The target is a DUF2442 domain-containing protein: MLEAVPSQNVPYGADQTLFVVIDRRDKGKEIRVERYDLDTTISELVAGCFNDPIKVISFNTLEHWMKDISIDVAGEIRARCDIDGIRLPDYLSDFVESHS

The starting nanobody, numbered sequentially along its chain, is: QVQLQESGGGLVQPGGSLRLSCAASGFTVSSYNMYWVRQAPEKGLEWVSTIFGYSGITYYKDSVKGRFTVSRDNAKNTLYLQMNSLKPEDAAQYYCARTDNTRGRLGYRGQGTQVTVSS

Predicted starting complex, target first:
Amino acid sequence: MLEAVPSQNVPYGADQTLFVVIDRRDKGKEIRVERYDLDTTISELVAGCFNDPIKVISFNTLEHWMKDISIDVAGEIRARCDIDGIRLPDYLSDFVESHS
Amino acid sequence: QVQLQESGGGLVQPGGSLRLSCAASGFTVSSYNMYWVRQAPEKGLEWVSTIFGYSGITYYKDSVKGRFTVSRDNAKNTLYLQMNSLKPEDAAQYYCARTDNTRGRLGYRGQGTQVTVSS
């Protein structure tokens, strides 16, 4: 879903950033879960909406870059849990430890 | 010997602007997620904005989106918060902060800088 524009001209000022969680499901299947809002992505991670998240990747089609932002997101999950006074959900332990 | 020092606070009228600075030493600001948080009297600490260390992606509490901009100058090792269209509810002591990567806590912050919005 990274190339949604059929021509080479993308409207200036359009938000072209999306966030992809690579989530490993039962039987080892890796699926891509796309979101257009970072806060939604992080909130859903903390709320347990994924099975076994492996990576979070940011794509910006306007500026033509992609980055594995898993280390940023792991740090943010830790900070959000601290601010909200909640324990890190157990299913995120491997993700957070892997990306520290 | 991580140190953070906030400055740039003051008194402004509603609708006014301020630019807060956060001078960092003992670490490189682009290596860590950096935060602006604030605390009004008799209230808990409130998250305002984040700039991701690696990617530089920024994001904001809904009530400040479009009015506040976090940025950094890596050459000066300094974090900024540009605050426009200030409202009385933005009045608070503002802190910049860094996580402790091994604990996942906002373990480092400065003494803060006071923002007062008259009216």
């Amino acid at each position: 879903m990274l190339e949604a524009v059929p021509s080479q001209n993308v409207p200036y000022g359009a938000d072209q950033t999306l966030f992809v969680v690579i989530d490993r499901r039962d039987k080892g299947k890796e699926i891509r879960v796309e979101r257009y809002d970072l806060d939604t992505t992080i909130s859903e991670l903390v709320a347990g909406c994924f099975n076994d998240p492996i990576k979070v990747i940011s794509f910006n089609t306007l500026e033509h870059w992609m980055k594995d932002i898993s280390i940023d997101v792991a740090g943010e999950i830790r900070a959000r849990c601290d601010i909200d006074g909640i324990r890190l959900p157990d299913y995120l332990s491997d993700f957070v430890e892997s990306h520290s | 010997q991580v140190q953070l020092q906030e400055s740039g606070g003051g008194l402004v009228q509603p609708g006014g602007s301020l630019r807060l600075s956060c001078a960092a030493s003992g670490f490189t600001v682009s290596s860590y997620n950096m935060y602006w948080v604030r605390q009004a009297p008799e209230k808990g600490l409130e998250w305002v904005s984040t700039i991701f260390g690696y990617s530089g992606i920024t994001y904001y509490k809904d009530s400040v989106k479009g009015r506040f901009t976090v940025s950094r100058d890596n050459a000066k090792n300094t974090l900024y918060l540009q605050m426009n269209s200030l409202k009385p509810e933005d009045a608070a002591q503002y802190y910049c902060a860094r996580t402790d990567n091994t604990r996942g806590r906002l373990g480092y912050r400065g003494q803060g800088t006071q923002v007062t919005v008259s009216s």

All structures and binding effects described here come from computational prediction, and none has been measured.

The first design applies p.Phe52Ile + p.Ser55Phe to the starting nanobody, the initial parent. In the binder's CDR2 loop, Phe52 rests against target Leu38, Asp72, Val73 and Glu76, while Ser55 hydrogen-bonds to target Lys67 and Asp72. The predicted effect is strongly negative, and no reliable binding mode emerges. Isoleucine may cover less surface than the ring, and phenylalanine cannot replace serine's hydroxyl.

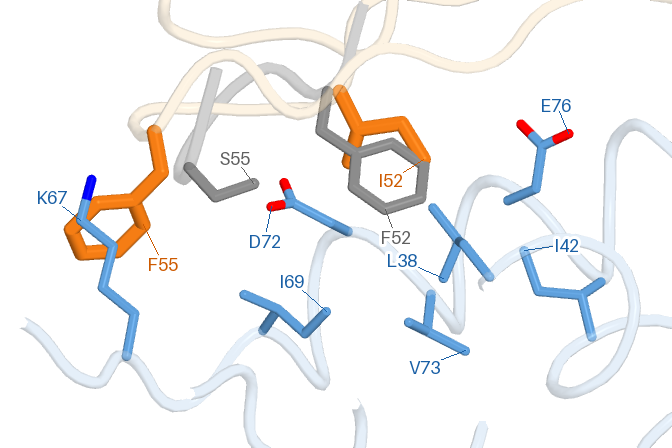
Mutations p.Phe52Ile + p.Ser55Phe are overlaid on the parent's pose, with old side chains gray, new ones orange, and target residues including Leu38 and Asp72 blue. Throughout, dashed lines are the polar contacts of just the one model drawn; some don't hold up in repeat predictions, and the text doesn't count them.

Design 2 returns to the parent with p.Tyr35Val + p.Leu106Tyr. Binder Tyr35, in CDR1, hydrogen-bonds to target Glu76 and touches Ala79; Leu106, in CDR3, meets target Ile83 and bonds through its backbone to Asp82. The modelled interaction gets much weaker, leaving the binder's placement uncertain. Valine lacks the reach and hydroxyl for that glutamate, while tyrosine may crowd the leucine site.

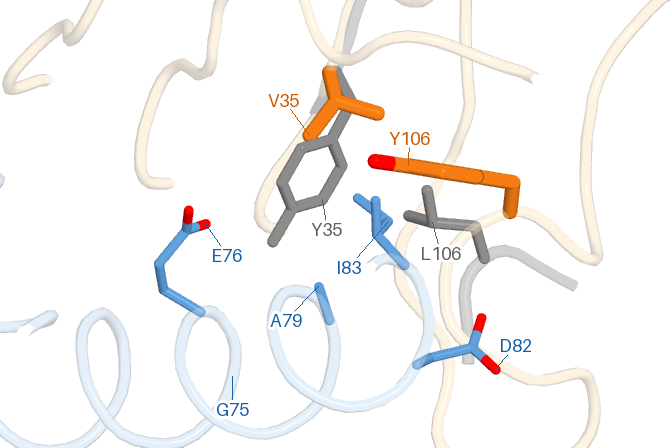
Mutations p.Tyr35Val + p.Leu106Tyr are overlaid on the parent's pose near target Glu76 and Ile83.

Design 3 carries p.Ile57Ser + p.Arg105Gly. Binder Ile57 (CDR2) contacts target Ile69, and binder Arg105 (CDR3) lies against target Asp82. This pair is expected to hurt badly. No dependable complex results, perhaps because both mutations strip away contact surface.

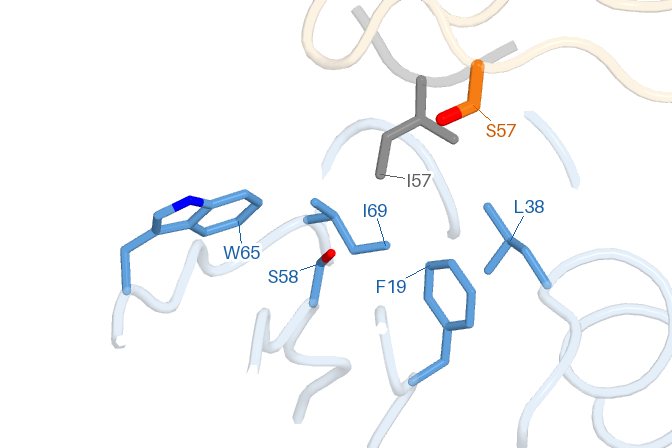
Mutation p.Ile57Ser appears with target Phe19, Leu38 and Ile69.

In design 4, p.Tyr54Arg + p.Gly104Phe, the CDR2 tyrosine originally touches target Ile71 and makes a backbone hydrogen bond to Asp72. The CDR3 glycine only grazes target Arg78, Ala79 and Asp82. The predicted effect is sharply negative, with no trustworthy pose. Possibly the tyrosine's shape matters, or the glycine site lacks room for a ring.

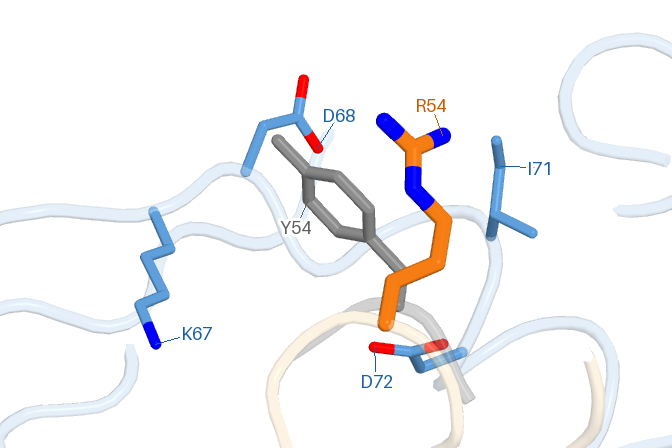
Mutation p.Tyr54Arg is shown beside target Ile71 and Asp72.

Design 5 combines p.Asn33Asp + p.Phe52Arg. Binder Asn33 (CDR1) hydrogen-bonds to the backbone of target Asp72, part of the patch covered by binder Phe52. The modelled interaction becomes far weaker and its geometry unclear. Aspartate cannot donate a hydrogen bond as asparagine does, and arginine replaces a nonpolar ring with charge; either could be responsible.

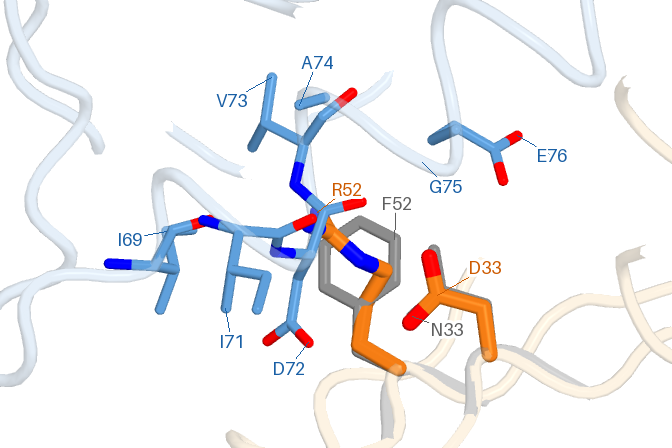
Mutations p.Asn33Asp + p.Phe52Arg are placed on the parent's pose near target Asp72 and Glu76.

Design 6, p.Tyr54Asn + p.Ile57Ser, alters the binder side chains lying against target Ile71 and Ile69, respectively. It is expected to hurt greatly, and the binder cannot be placed reliably. Small polar groups are probably poor partners for these isoleucines.

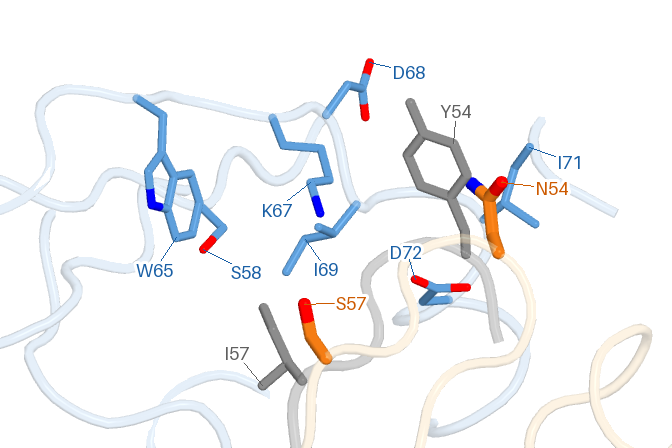
Mutations p.Tyr54Asn + p.Ile57Ser appear with target Ile69 and Ile71.

Design 7 introduces p.Gly53Ser + p.Ser55Gly in CDR2. Binder Gly53 just brushes target Asp72, which binder Ser55 holds through both backbone and hydroxyl. A large negative effect is predicted, without a settled pose. The swap removes that hydroxyl and relocates a flexible glycine, which may reshape the turn.

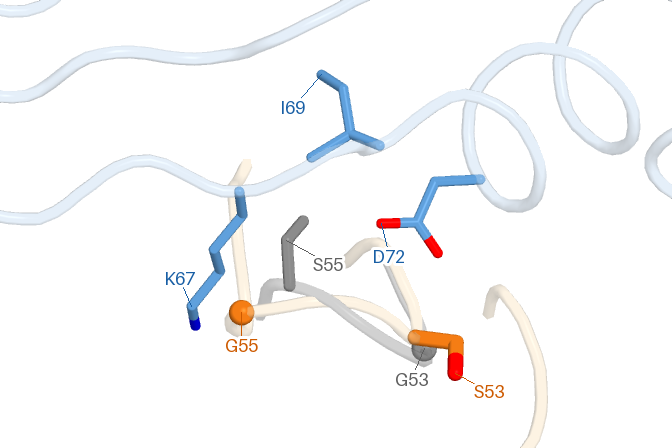
Mutations p.Gly53Ser + p.Ser55Gly are overlaid on the parent's pose beside target Lys67, Ile69 and Asp72.

Design 8, p.Phe52Arg + p.Tyr54Ser, replaces two binder rings that together cover target Leu38, Ile71, Asp72, Val73 and Glu76. The modelled interaction gets far weaker. New contacts cannot be assigned, but lost aromatic packing along the target helix is a plausible cause.

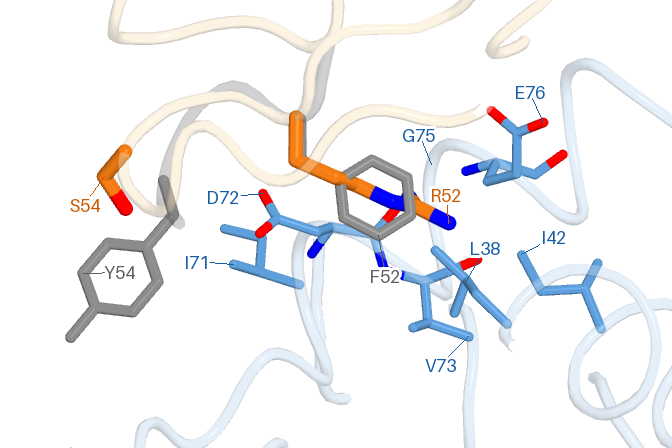
Mutations p.Phe52Arg + p.Tyr54Ser are placed on the parent's pose near target Leu38, Ile71 and Asp72.

Design 9 pairs p.Phe52Asn + p.Tyr59His. Both original CDR2 rings touch target Leu38 and Glu76; binder Tyr59 also contacts target Asp39 and hydrogen-bonds to Glu76 and Arg80. The predicted effect is heavily negative, and the arrangement is unresolved. The shorter, more polar replacements may leave the target leucine poorly covered.

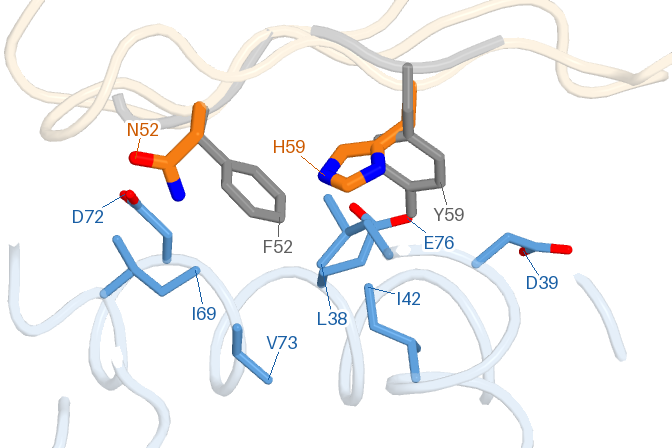
Mutations p.Phe52Asn + p.Tyr59His are overlaid on the parent's pose near target Leu38, Asp39 and Glu76.

Design 10 carries p.Ile57Tyr + p.Tyr59Gly. Binder Ile57 touches target Ile69, while binder Tyr59 engages target Leu38, Asp39, Glu76 and Arg80. The modelled interaction gets stronger, and this design becomes the parent.

The new Tyr57 still meets target Ile69, extends to Phe19 and Leu38, and hydrogen-bonds to Ser58. Binder Gly59 merely skims target Asp39. Elsewhere, binder Trp47 now rests on target Arg80 and binder Thr50 hydrogen-bonds to target Glu76, although binder Phe52 loses target Val73. Tyrosine seems suited to a hydrophobic patch with a polar edge, and glycine may let neighbouring residues approach, but their contributions cannot be separated.

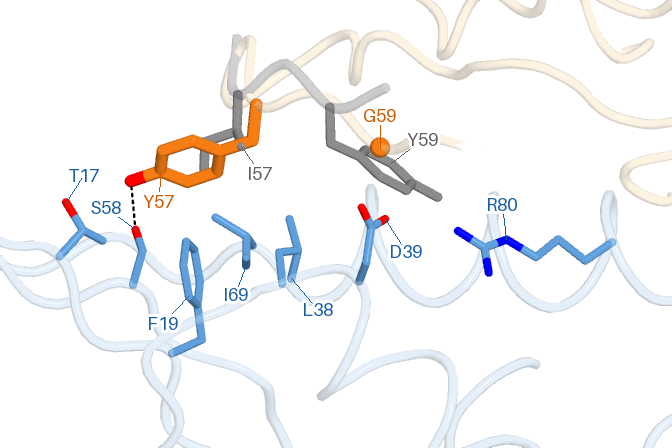
Mutations p.Ile57Tyr + p.Tyr59Gly appear with target Phe19, Leu38, Asp39, Ser58 and Ile69.

Design 11 applies p.Tyr57Met + p.Leu106Tyr to this parent, changing the binder ring at target Phe19 and Ser58 and the leucine against target Ile83. The combination is expected to hurt severely and yields no credible pose. Methionine is hydrophobic but offers neither ring nor hydroxyl, and tyrosine may again be too bulky at position 106.

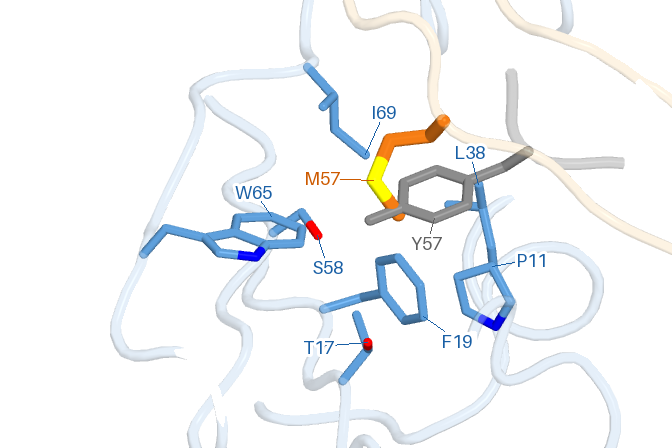
Mutation p.Tyr57Met is shown among target Phe19, Leu38, Ser58 and Ile69.

In design 12, p.Tyr57Thr + p.Gly59Tyr, the same binder ring is replaced along with the glycine near target Asp39. The predicted effect is strongly negative, with placement uncertain. Threonine probably cannot span the patch, and restoring binder Tyr59 does not compensate.

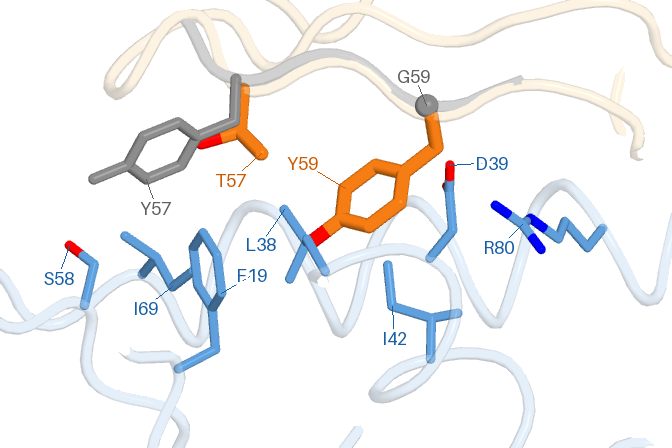
Mutations p.Tyr57Thr + p.Gly59Tyr are placed on the parent's pose near target Phe19, Asp39 and Ser58.

Design 13 introduces p.Asn33Thr + p.Phe52Ile. Binder Asn33 bonds to the backbone of target Asp72, and binder Phe52 now contacts target Leu38, Ile42, Asp72 and Glu76. The modelled interaction weakens greatly, leaving no clear binding mode. Both replacements branch close to the backbone and may fall short of the original partners.

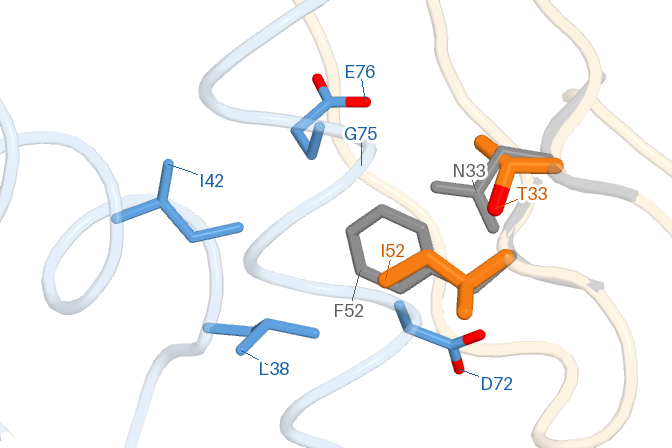
Mutations p.Asn33Thr + p.Phe52Ile are overlaid on the parent's pose near target Leu38, Ile42 and Asp72.

Design 14, p.Tyr57Ser + p.Gly59Tyr, revisits the binder tyrosine bonded to target Ser58 and the glycine beside target Asp39. It is expected to hurt substantially, and no reliable pose is found. This sequence differs from the starting nanobody only by p.Ile57Ser, so that mutation alone can unsettle the predicted complex. A hydroxyl without hydrophobic bulk appears insufficient here.

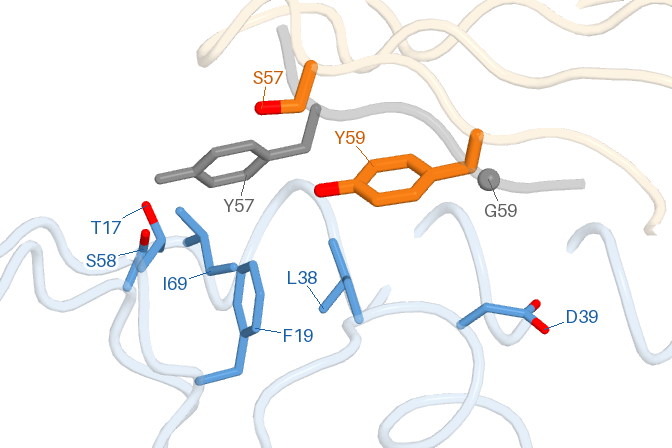
Mutations p.Tyr57Ser + p.Gly59Tyr appear with target Asp39, Ser58 and Ile69.

Design 15 makes p.Thr50Lys + p.Phe52Lys in CDR2, where the threonine hydrogen-bonds to target Glu76 and the phenylalanine lies against it. The predicted effect is very negative, and the contacts are undefined. Although lysine complements an acidic surface, burying two long, charged side chains may cost more than their attraction repays.

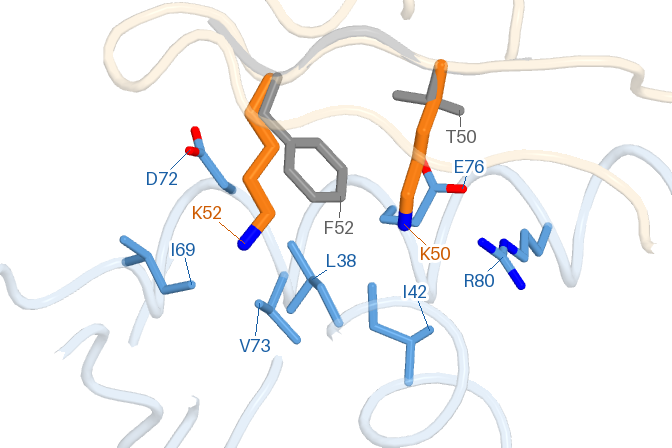
Mutations p.Thr50Lys + p.Phe52Lys are placed on the parent's pose near target Asp72 and Glu76.

Design 16 carries p.Phe52Glu + p.Tyr54Trp. Binder Phe52 touches target Asp72 and Glu76, while binder Tyr54 now leans on target Lys67 and keeps its backbone bond to Asp72. The modelled interaction gets much weaker, with no dependable geometry. Besides removing a ring, glutamate may repel the nearby acids, and tryptophan may fit poorly.

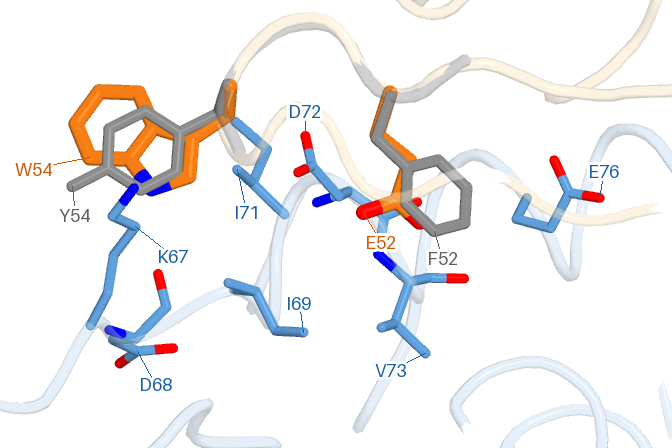
Mutations p.Phe52Glu + p.Tyr54Trp are overlaid on the parent's pose near target Lys67, Asp72 and Glu76.

Design 17, p.Ser55Ile + p.Leu106Trp, changes the binder serine bonded to target Asp72 and the leucine beside target Asp82 and Ile83. These mutations are expected to hurt markedly. The complex is unresolved, possibly because a hydrogen bond disappears and both sites become crowded.

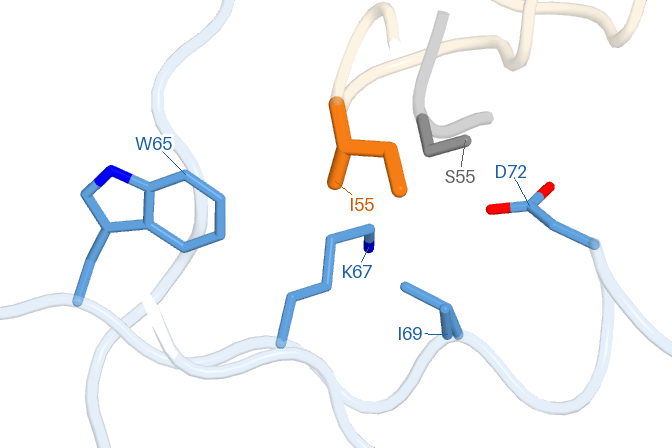
Mutation p.Ser55Ile is shown with target Lys67, Ile69 and Asp72.

Design 18 combines p.Tyr54Arg + p.Ser55His. Both original binder residues hydrogen-bond to target Asp72, and the tyrosine touches target Lys67. The predicted effect is strongly negative. Binder Arg54 forms a salt bridge with target Asp72, while binder His55 hydrogen-bonds to it and touches target Lys67 and Ile69. Binder Tyr35 and Val37 gain packing against target Glu76 and Ile83, respectively. However, binder Asn33, Phe52 and Arg105 lose their respective contacts with target Asp72, Ile42 and Asp82, suggesting that the local gains disturb the wider fit.

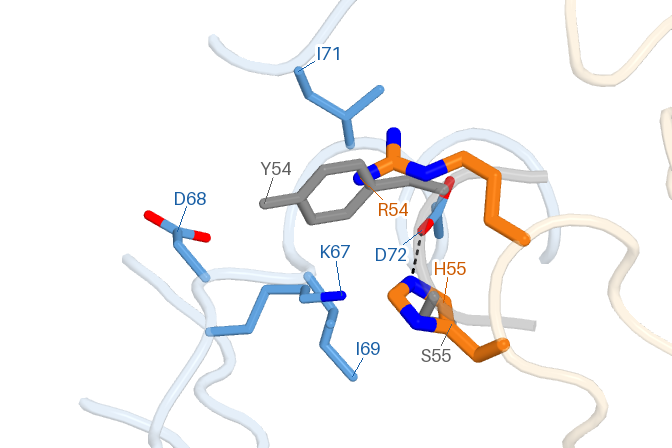
Mutations p.Tyr54Arg + p.Ser55His appear with target Lys67, Ile69 and Asp72.

Design 19 introduces p.Thr102Asn + p.Arg103Asp in CDR3. Binder Thr102 has no consistent target partner, and binder Arg103 bonds through its backbone to target Arg78. The pair is expected to help and is kept. Binder Asn102 still lacks a partner, Asp103 retains the backbone bond, and framework Val37 gains contact with target Ile83. These contacts do not clearly explain the gain, though reversing a positive charge near the target arginine may relieve repulsion.

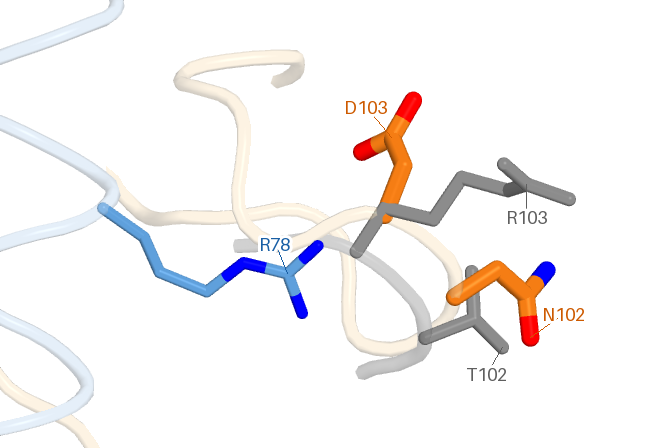
Mutations p.Thr102Asn + p.Arg103Asp are shown with target Arg78.

The best design overall thus carries p.Ile57Tyr + p.Tyr59Gly + p.Thr102Asn + p.Arg103Asp. Its modelled interaction is far stronger than the starting nanobody's, although the interface is predicted with only moderate confidence. Its sequence is: QVQLQESGGGLVQPGGSLRLSCAASGFTVSSYNMYWVRQAPEKGLEWVSTIFGYSGYTGYKDSVKGRFTVSRDNAKNTLYLQMNSLKPEDAAQYYCARTDNNDGRLGYRGQGTQVTVSS

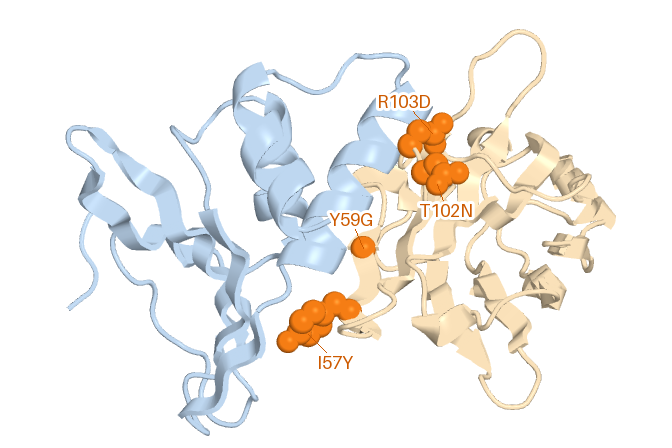
The final complex shows the target in pale blue, the binder in pale orange, and side chains differing from the start as orange spheres.

For this target, the predictions favor aromatic packing from CDR2, surrounded by well-placed hydrogen bonds. Binder Phe52 covers target Leu38 and Ile42, while binder Tyr57, accompanied by Gly59, spans target Phe19, Leu38 and Ile69 and bonds to Ser58. Neutral polar groups serve the acidic helix: binder Asn33 and Ser55 at target Asp72, and binder Tyr35 and Thr50 at target Glu76.

Farther along that helix, hydrophobic binder Val37, Trp47 and Leu106 gather around target Ile83. Complementary charges complete the interface, with binder Lys65 bridging to target Asp37 and Asp39, and binder Arg105 to target Asp82. Near target Arg78, the binder pair Asn102 and Asp103 is favored.

The predictions argue against losing the ring at binder position 52, shrinking 57, enlarging 106, replacing Tyr54 or Ser55, or adding positive charge to CDR2 simply because the target is acidic there. Since the mutations come in pairs, most of these single-position preferences remain inferences.